# Fitting a nanobody to a DprA winged helix domain

The site on this target, a DprA winged helix domain-containing protein from the Terrabacteria group, posed a problem of mixed chemistry. Methionines, aromatic rings and aliphatic side chains lay among acidic groups on its helices, and a loop carried a pair of lysines. A binder had to cover nonpolar surface without paying too much for taking water away from charges.

Target sequence: MKLPNKVITYKESLLAKFPIVLAILKDQEIAVDLLYKKMKSKVDDIGEFMEIMDCLYALGKIELDVKKGVIRYVA

Starting nanobody (VHH): QLQLVESGGGLVQAGGSMRLSCAASGTISRYTMGWHRQAPGKQRELVARILSGLTDYDDSVKGRFTISRDNTKNTVYLQMNSLKVEDTAVYYCAAGDLLGLRDLRGSGYWGQGTQVTVSS

Predicted complex (target, then binder):
Amino acid sequence: MKLPNKVITYKESLLAKFPIVLAILKDQEIAVDLLYKKMKSKVDDIGEFMEIMDCLYALGKIELDVKKGVIRYVA
Amino acid sequence: QLQLVESGGGLVQAGGSMRLSCAASGTISRYTMGWHRQAPGKQRELVARILSGLTDYDDSVKGRFTISRDNTKNTVYLQMNSLKVEDTAVYYCAAGDLLGLRDLRGSGYWGQGTQVTVSS
Repeated sequence: MKLPNKVITYKESLLAKFPIVLAILKDQEIAVDLLYKKMKSKVDDIGEFMEIMDCLYALGKIELDVKKGVIRYVA
Repeated sequence: QLQLVESGGGLVQAGGSMRLSCAASGTISRYTMGWHRQAPGKQRELVARILSGLTDYDDSVKGRFTISRDNTKNTVYLQMNSLKVEDTAVYYCAAGDLLGLRDLRGSGYWGQGTQVTVSS
């Protein structure tokens, strides 16, 4: 696959990273900060990580369990 | 409904410091909490947000602003140091689901805003 050119939207670039996050969450519930540590080498910064999380939540694929302090995959 | 009330704004000289507070009417632990600002003639922009132990800042305020929260008091703070004239804006406290405080049209809760004016 060619590298994306500058006309590819920021949202499309974020979409490419969704499977990486979802693969982690399908295997385990995980705290947000530990999930970020696992994603640190895959994202440019914490802002990108938070936007990926925002998008996955909007798609109905993840939820936050406030009592346990973890993110979980939603089928 | 969650209600948010900002306080602590006012007039400050450039180079000065100011602390904004946001009192919530209910439990805030489940929300992403944040601060937005709107300068005259500009769109409202995210300044800082906090979810669990993670914080995120706009590049223009990194190293100068610190967001924090006290879940037992249902209060969020914005410590603003080394203030610049460009920081002049109405500052809004916001609470949203995990889905980001970056979307100004998102479903969430907003305060009425507090004016911060930085004089040269």

The structures and binding effects described here were computed rather than measured, so however plausible, they remain predictions. Numbering runs sequentially along each chain and follows no antibody scheme. The starting nanobody, the current lead at the outset, could not be placed reliably on the target.

## Trial 1: Asp97→Thr/Gly100→Ser/Ser107→Ala

If Asp97→Thr/Gly100→Ser/Ser107→Ala were made, the prediction ran, binding would probably be much like that of the current lead. These mutations removed a charge from the binder's CDR3 and rearranged its small side chains. Neither design had a dependable pose, so there were no contacts to compare, and the starting sequence stayed.

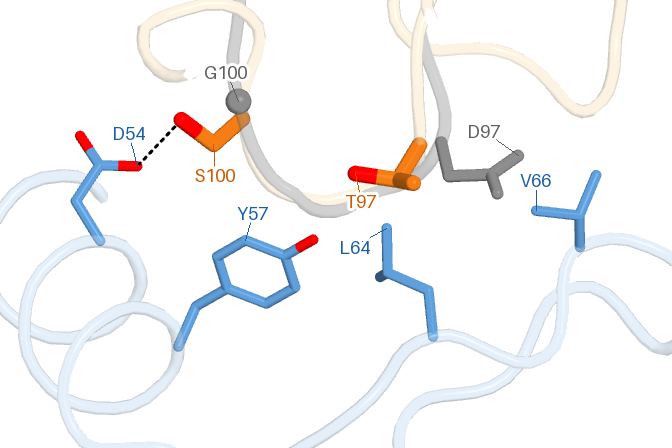
Binder mutations Asp97→Thr/Gly100→Ser near target Asp54, Tyr57, Leu64 and Val66, with the old binder overlaid on the new pose, old side chains gray, new ones orange and target residues blue. Only one of the repeated predictions is pictured each time, with dashes for its possible hydrogen bonds; the discussion ignores those that don't recur across predictions.

## Trial 2: Arg30→Ser/Gly100→Asn

Introduced into the binder, Arg30→Ser/Gly100→Asn gave a predicted affinity that was essentially conserved. CDR1 lost a long cationic side chain and CDR3 gained an amide, but the binding mode remained unresolved, and neither mutation was kept.

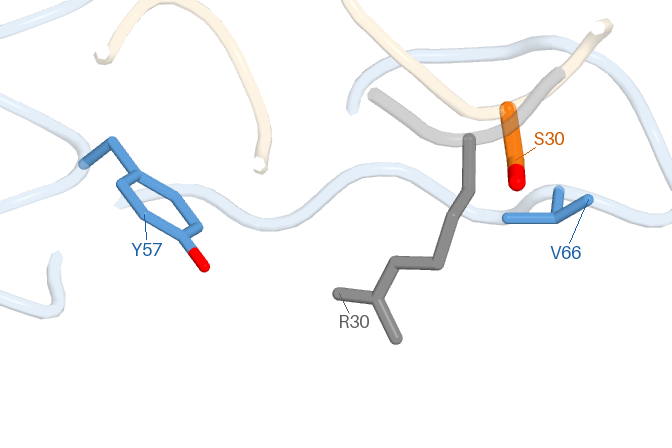
Binder mutation Arg30→Ser with target Tyr57 and Val66.

## Trial 3: Arg49→Asn/Thr55→Trp/Leu98→Trp

Given Arg49→Asn/Thr55→Trp/Leu98→Trp, the binder was expected to bind the target worse. It lost a positive charge in CDR2 and took on bulky indoles in CDR2 and CDR3. Either kind of change might have been costly, and no trustworthy structure distinguished between them.

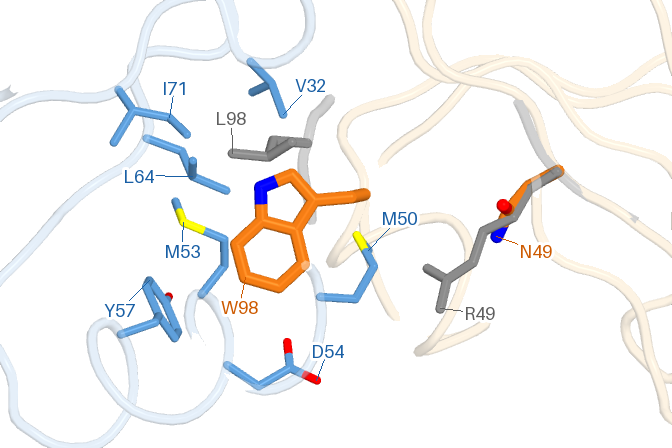
Binder mutations Arg49→Asn/Leu98→Trp near target Met50, Met53, Asp54 and Tyr57, with the old binder overlaid on the new pose.

## Trial 4: Leu54→His

With Leu54→His made, binding was predicted to be compromised. As a lone mutation, it tied the loss to binder position 54 in CDR2. No reliable contacts explained the result, although a preference for a nonpolar side chain over the more polar imidazole was a reasonable inference.

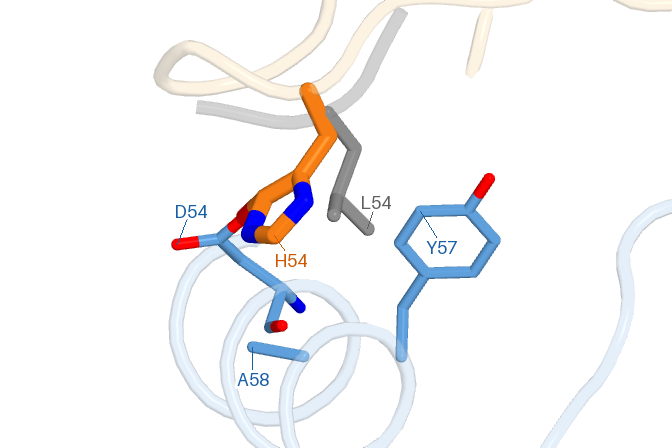
Binder mutation Leu54→His with target Asp54, Tyr57 and Ala58, the old binder superimposed on the new pose.

## Trial 5: Arg49→Tyr/Leu98→Ile

Introducing Arg49→Tyr/Leu98→Ile lowered the computed affinity. The binder's arginine gave way to a neutral aromatic ring, and its leucine to a β-branched isomer. The first was chemically the larger change, but with the pose still uncertain, neither could be assigned the loss.

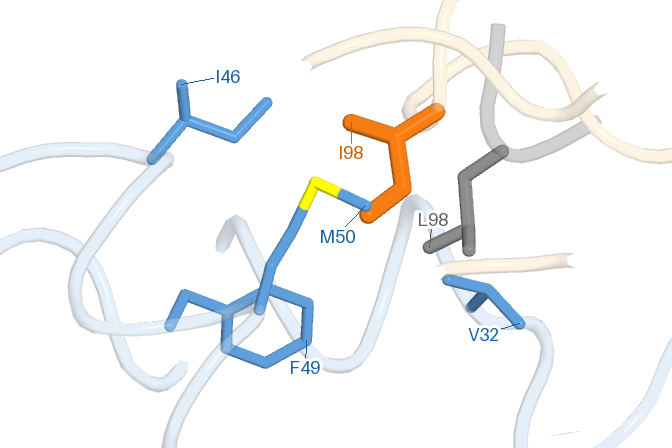
Binder mutation Leu98→Ile with target Val32, Ile46, Phe49 and Met50, the old binder superimposed on the new pose.

## Trial 6: Arg30→Tyr/Arg49→Leu/Leu99→Tyr

A binder given Arg30→Tyr/Arg49→Leu/Leu99→Tyr was predicted to bind less well than the current lead. Added aromatic and aliphatic surface across the CDRs did not settle its placement. Replacement of binder Arg49 had again accompanied a loss, though so far always alongside other mutations.

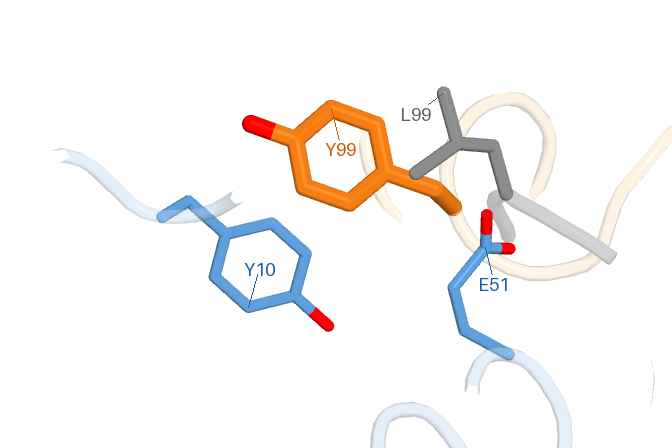
Binder mutation Leu99→Tyr with target Tyr10 and Glu51, the old binder overlaid on the new pose.

## Trial 7: Leu54→His/Thr55→Ala/Leu99→Phe

If Leu54→His/Thr55→Ala/Leu99→Phe were made, the modelling suggested, binding would probably suffer. The histidine had already been unfavorable alone, and the other mutations failed to rescue it. Their own effects could not be read from so uncertain a complex.

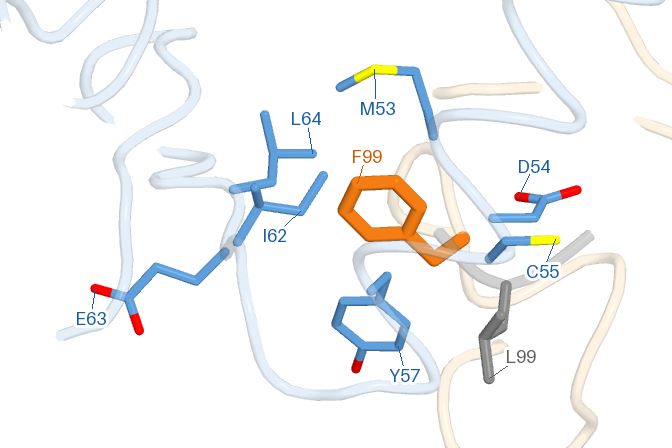
Binder mutation Leu99→Phe with target Met53, Asp54, Tyr57, Ile62 and Leu64.

## Trial 8: Arg49→Ile/Leu51→Tyr/Arg102→Ser

Placed in the binder, Arg49→Ile/Leu51→Tyr/Arg102→Ser gave a weaker predicted affinity. Removing two arginines could plausibly have made it a poorer match for the target's acidic groups, but no well-defined pose supported that reading. The starting sequence remained the current lead.

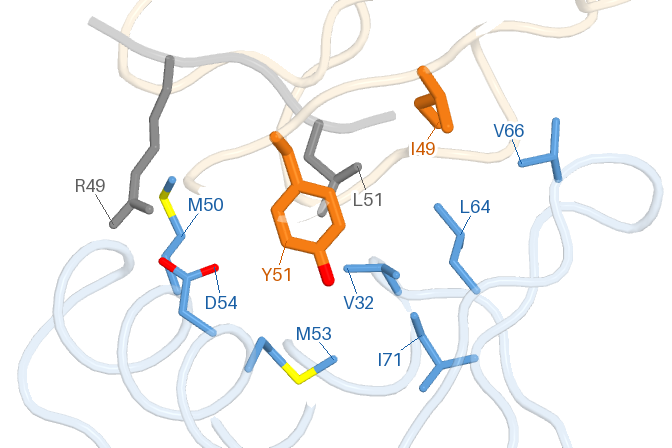
Binder mutations Arg49→Ile/Leu51→Tyr with target Val32, Met50, Met53, Asp54 and Leu64.

## Trial 9: Thr55→Met/Asp97→Pro/Leu99→Ile

Given Thr55→Met/Asp97→Pro/Leu99→Ile, the binder was expected to bind the target better, and it became the current lead. Where there had been no reliable pose, there was now an interpretable interface. Binder Ile99 nestled against target Met53, Asp54, Tyr57 and Ile62, and binder Pro97 lay against the same tyrosine. Binder Met55 only grazed target Ile46.

Proline restricts the backbone, as does a β-branched side chain to a lesser degree, so CDR3 may have been steadied in a shape that suited this largely nonpolar patch. The mutations arrived together, however, and shared the credit.

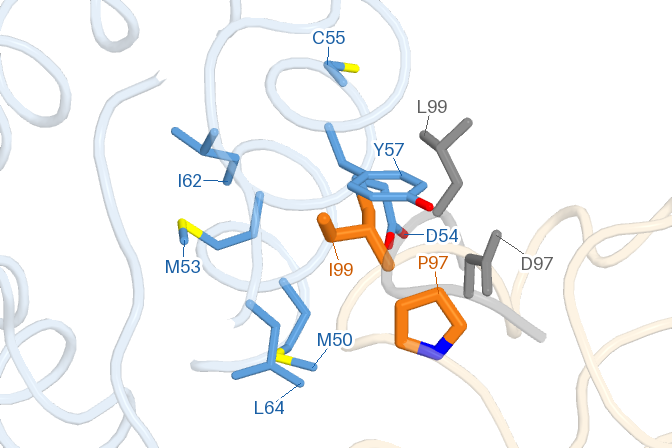
Binder mutations Asp97→Pro/Leu99→Ile with target Met53, Asp54, Tyr57, Ile62 and Leu64.

## Trial 10: Arg49→Leu

With Arg49→Leu made in the current lead, binding was predicted to be compromised. Binder Arg49 had rested on target Met50 while forming a salt bridge with target Asp54, and with leucine the pose became uncertain. Leucine can offer nonpolar contact but cannot pair with a carboxylate, so the missing salt bridge was the likely cause. That also fitted the earlier losses in variants carrying asparagine, tyrosine, leucine or isoleucine here.

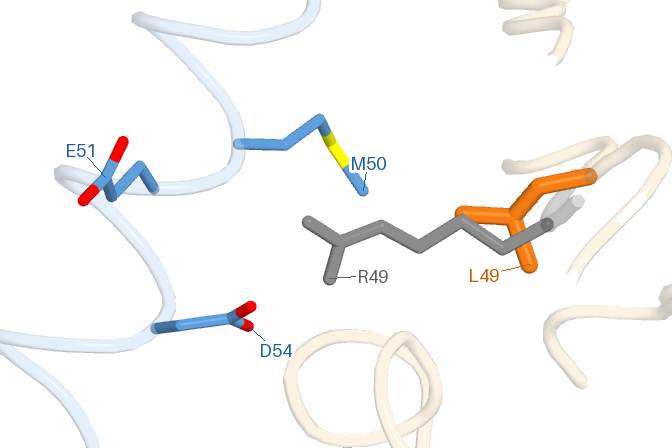
Binder mutation Arg49→Leu with target Met50, Glu51 and Asp54.

## Trial 11: Pro97→His

Introduced into the binder, Pro97→His left the computed affinity about where it was. The proline had leaned on target Tyr57, whereas the histidine only brushed target Leu64 and Val66. Its neighbors adjusted: binder Leu98 moved from target Leu64 to Tyr57, and binder Ile99 lost contact with that tyrosine. The exchanges apparently balanced, suggesting that a proline-stiffened backbone was not essential. Pro97 nevertheless stayed in the current lead.

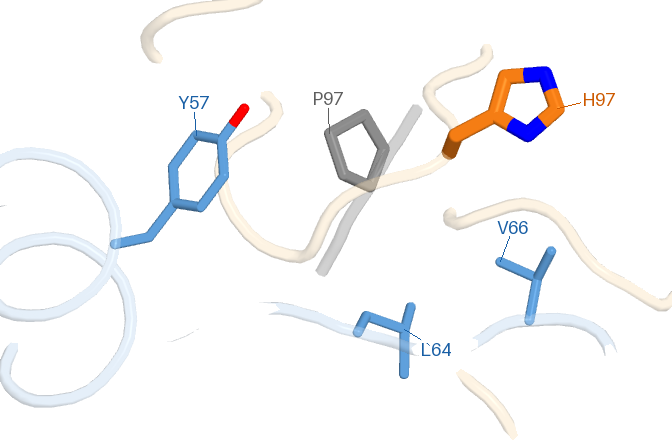
Binder mutation Pro97→His with target Tyr57, Leu64 and Val66.

## Trial 12: Asp56→Leu/Gly100→Asp/Arg102→Glu

A binder given Asp56→Leu/Gly100→Asp/Arg102→Glu was expected to bind far worse. In the current lead, binder Arg102 formed a salt bridge with target Asp54, binder Asp56 skimmed target Gly47 and Met50, and binder Gly100 had no persistent partner. The variant could no longer be placed reliably. Reversing the arginine's charge and adding another carboxylate nearby probably turned attraction to target Asp54 into repulsion, although none of these mutations was tested alone.

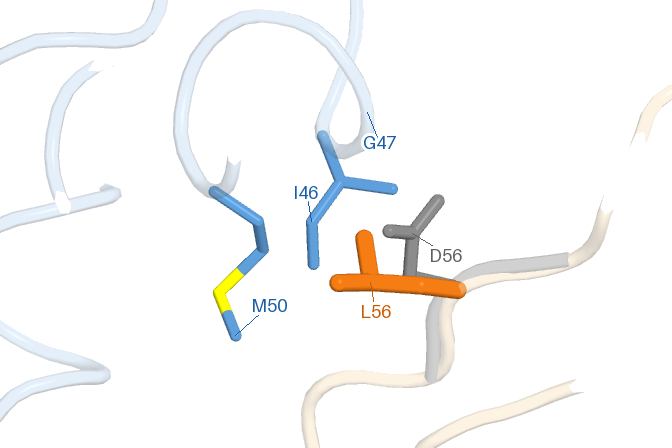
Binder mutation Asp56→Leu with target Ile46, Gly47 and Met50, the variant overlaid on the earlier design's pose.

## Trial 13: Arg49→Tyr/Leu51→Val/Ile99→His

If Arg49→Tyr/Leu51→Val/Ile99→His were made, the prediction ran, binding would probably be severely compromised. Each position had been engaged: binder Arg49 with target Met50 and Asp54, binder Leu51 with target Val32, and binder Ile99 with the patch around target Met53. No dependable pose survived. Losing a salt bridge, shortening an aliphatic side chain and putting a polar ring against nonpolar surface could all have contributed.

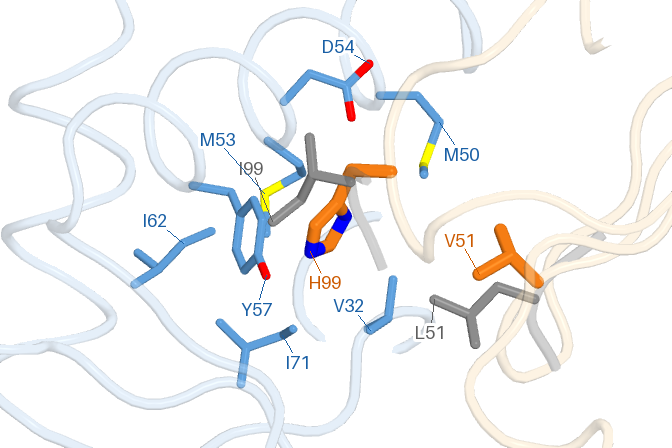
Binder mutations Leu51→Val/Ile99→His with target Val32, Met50, Met53, Asp54, Tyr57 and Ile62.

## Trial 14: Asp56→Ser/Leu98→Lys

Introducing Asp56→Ser/Leu98→Lys reduced the predicted affinity. Binder Leu98 had sat against target Met53, Leu64 and Ile71, while binder Asp56 made only glancing contacts, and the variant's placement was uncertain. A lysine might have been unwelcome near that nonpolar patch or the target's lysine-bearing loop, but the serine could not be excluded as a cause.

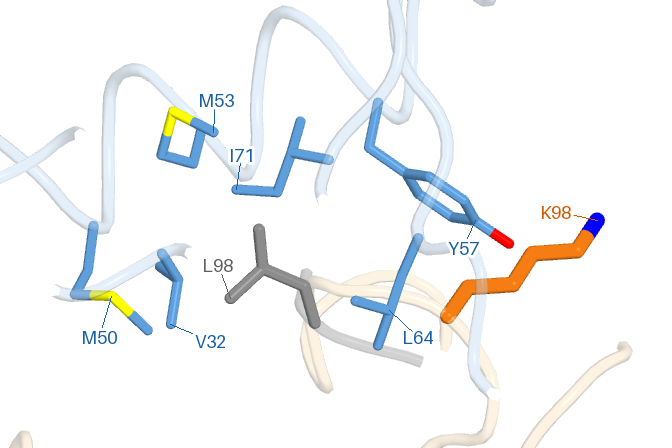
Binder mutation Leu98→Lys with target Met53, Tyr57, Leu64 and Ile71, the variant overlaid on the earlier design's pose.

## Trial 15: Gly100→Ser

Given Gly100→Ser, the binder was expected to bind the target much as before. The glycine had made no lasting contact, and the serine only just reached target Asp54. There seemed to be room for a small polar side chain but little reward for it, and glycine was retained.

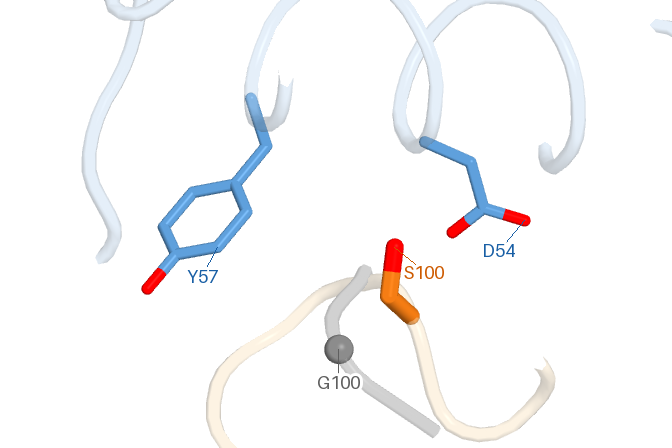
Binder mutation Gly100→Ser with target Asp54 and Tyr57.

## Trial 16: Leu98→Glu

With Leu98→Glu made, binding was predicted to improve, and the variant became the current lead. The leucine's contacts with target Met53, Leu64 and Ile71 gave way to packing of the glutamate against target Tyr57, which binder Pro97 no longer touched. CDR1 gained contacts too: binder Arg30 lay along target Lys67 and hydrogen-bonded to its backbone, and binder Tyr31 met target Val66.

Leucine was thus dispensable at binder position 98, and the benefit may have come from the wider rearrangement. A preference for negative charge would also fit the lysine variant, but the glutamate formed no salt bridge, so the contacts explained the gain only in part.

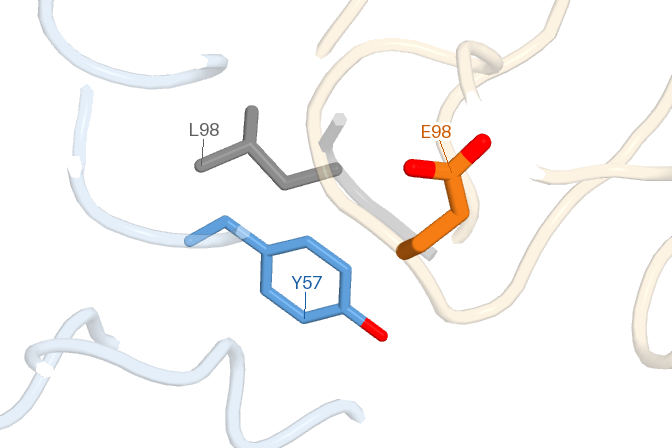
Binder mutation Leu98→Glu with target Tyr57, the old binder superimposed on the new pose.

## Trial 17: Arg30→Tyr/Ser107→Thr

Introduced into the binder, Arg30→Tyr/Ser107→Thr gave a greatly improved predicted affinity, and both mutations were kept. Binder Arg30 had contacted target Val66, Lys67 and Lys68. The tyrosine preserved that packing and extended it to target Gly69, while giving up the hydrogen bond to the Lys67 backbone. Binder Thr107 lightly touched target Tyr57, where the serine had lacked a steady partner. Elsewhere, binder Leu51 gained target Met50 and Leu64, binder Ser52 gained target Val32, and binder Ile99 lost target Ile62.

A neutral ring plausibly suited a lysine-bearing loop better than another positive charge did. Its effect was not separated from the threonine's, however, and the same tyrosine had appeared in the unfavorable trial 6, in a different background that lacked binder Arg49.

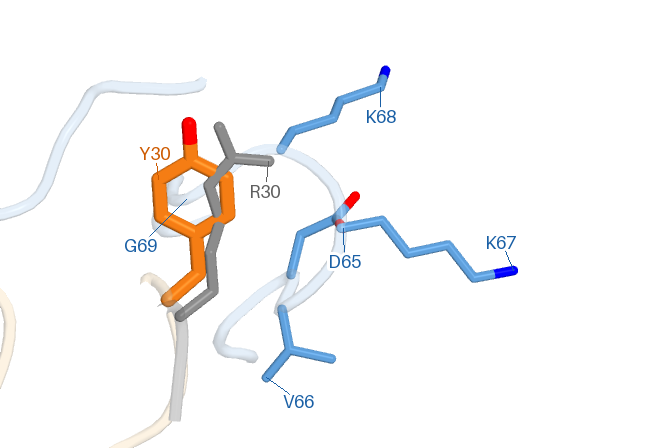
Binder mutation Arg30→Tyr with target Asp65, Val66, Lys67, Lys68 and Gly69.

## The resulting design

The best design overall came from trial 17 and carried Arg30→Tyr/Thr55→Met/Asp97→Pro/Leu98→Glu/Leu99→Ile/Ser107→Thr. It was predicted to bind far better than the starting nanobody, through an interface modelled with moderate confidence.

Final sequence: QLQLVESGGGLVQAGGSMRLSCAASGTISYYTMGWHRQAPGKQRELVARILSGLMDYDDSVKGRFTISRDNTKNTVYLQMNSLKVEDTAVYYCAAGPEIGLRDLRGTGYWGQGTQVTVSS

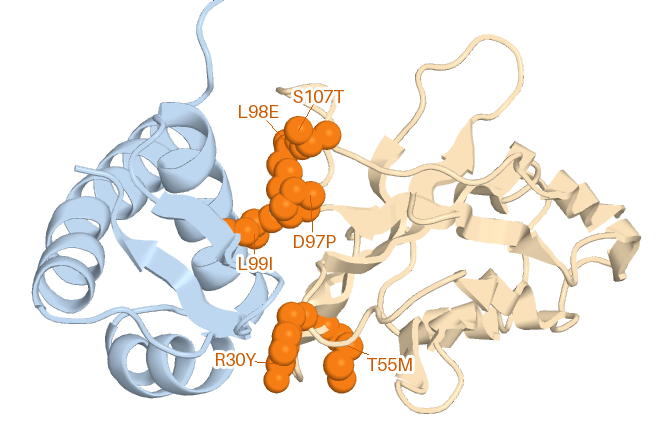
The whole final complex, with the target pale blue, the binder pale orange and the side chains that differ from the start as orange spheres.

## What this target wanted from a binder

The predictions favored positive charge around target Asp54, which formed salt bridges with binder Arg49 and Arg102 and a hydrogen bond with the backbone of binder Gly100. The case was firmest for Arg49, whose replacement was tested alone.

Around that charged center, they favored aliphatic side chains. Binder Leu54 lay against target Tyr36, Ile46 and Phe49, a setting that may explain why histidine fared poorly there. Binder Leu51 covered target Val32, Met50 and Leu64, binder Ile99 met target Met53, and binder Leu104 met target Ala58. The binder's Ser52 and Gly53 backbone hydrogen-bonded to target Asp33, and binder Arg105 engaged target Tyr57, though these positions were never varied.

Toward the target loop from Val66 to Gly69, the favored design presented Tyr30 and Tyr31, and beside target Tyr57, glutamate was preferred to leucine at binder position 98. Histidine at binder position 97 and serine at 100 were tolerated without gain. The predictions argued against uncharged replacements for binder Arg49 and histidine at binder position 54. Less certainly, because the mutations came in groups, they also argued against acidic side chains at binder positions 100 and 102, lysine at 98, and ring-bearing side chains at 99.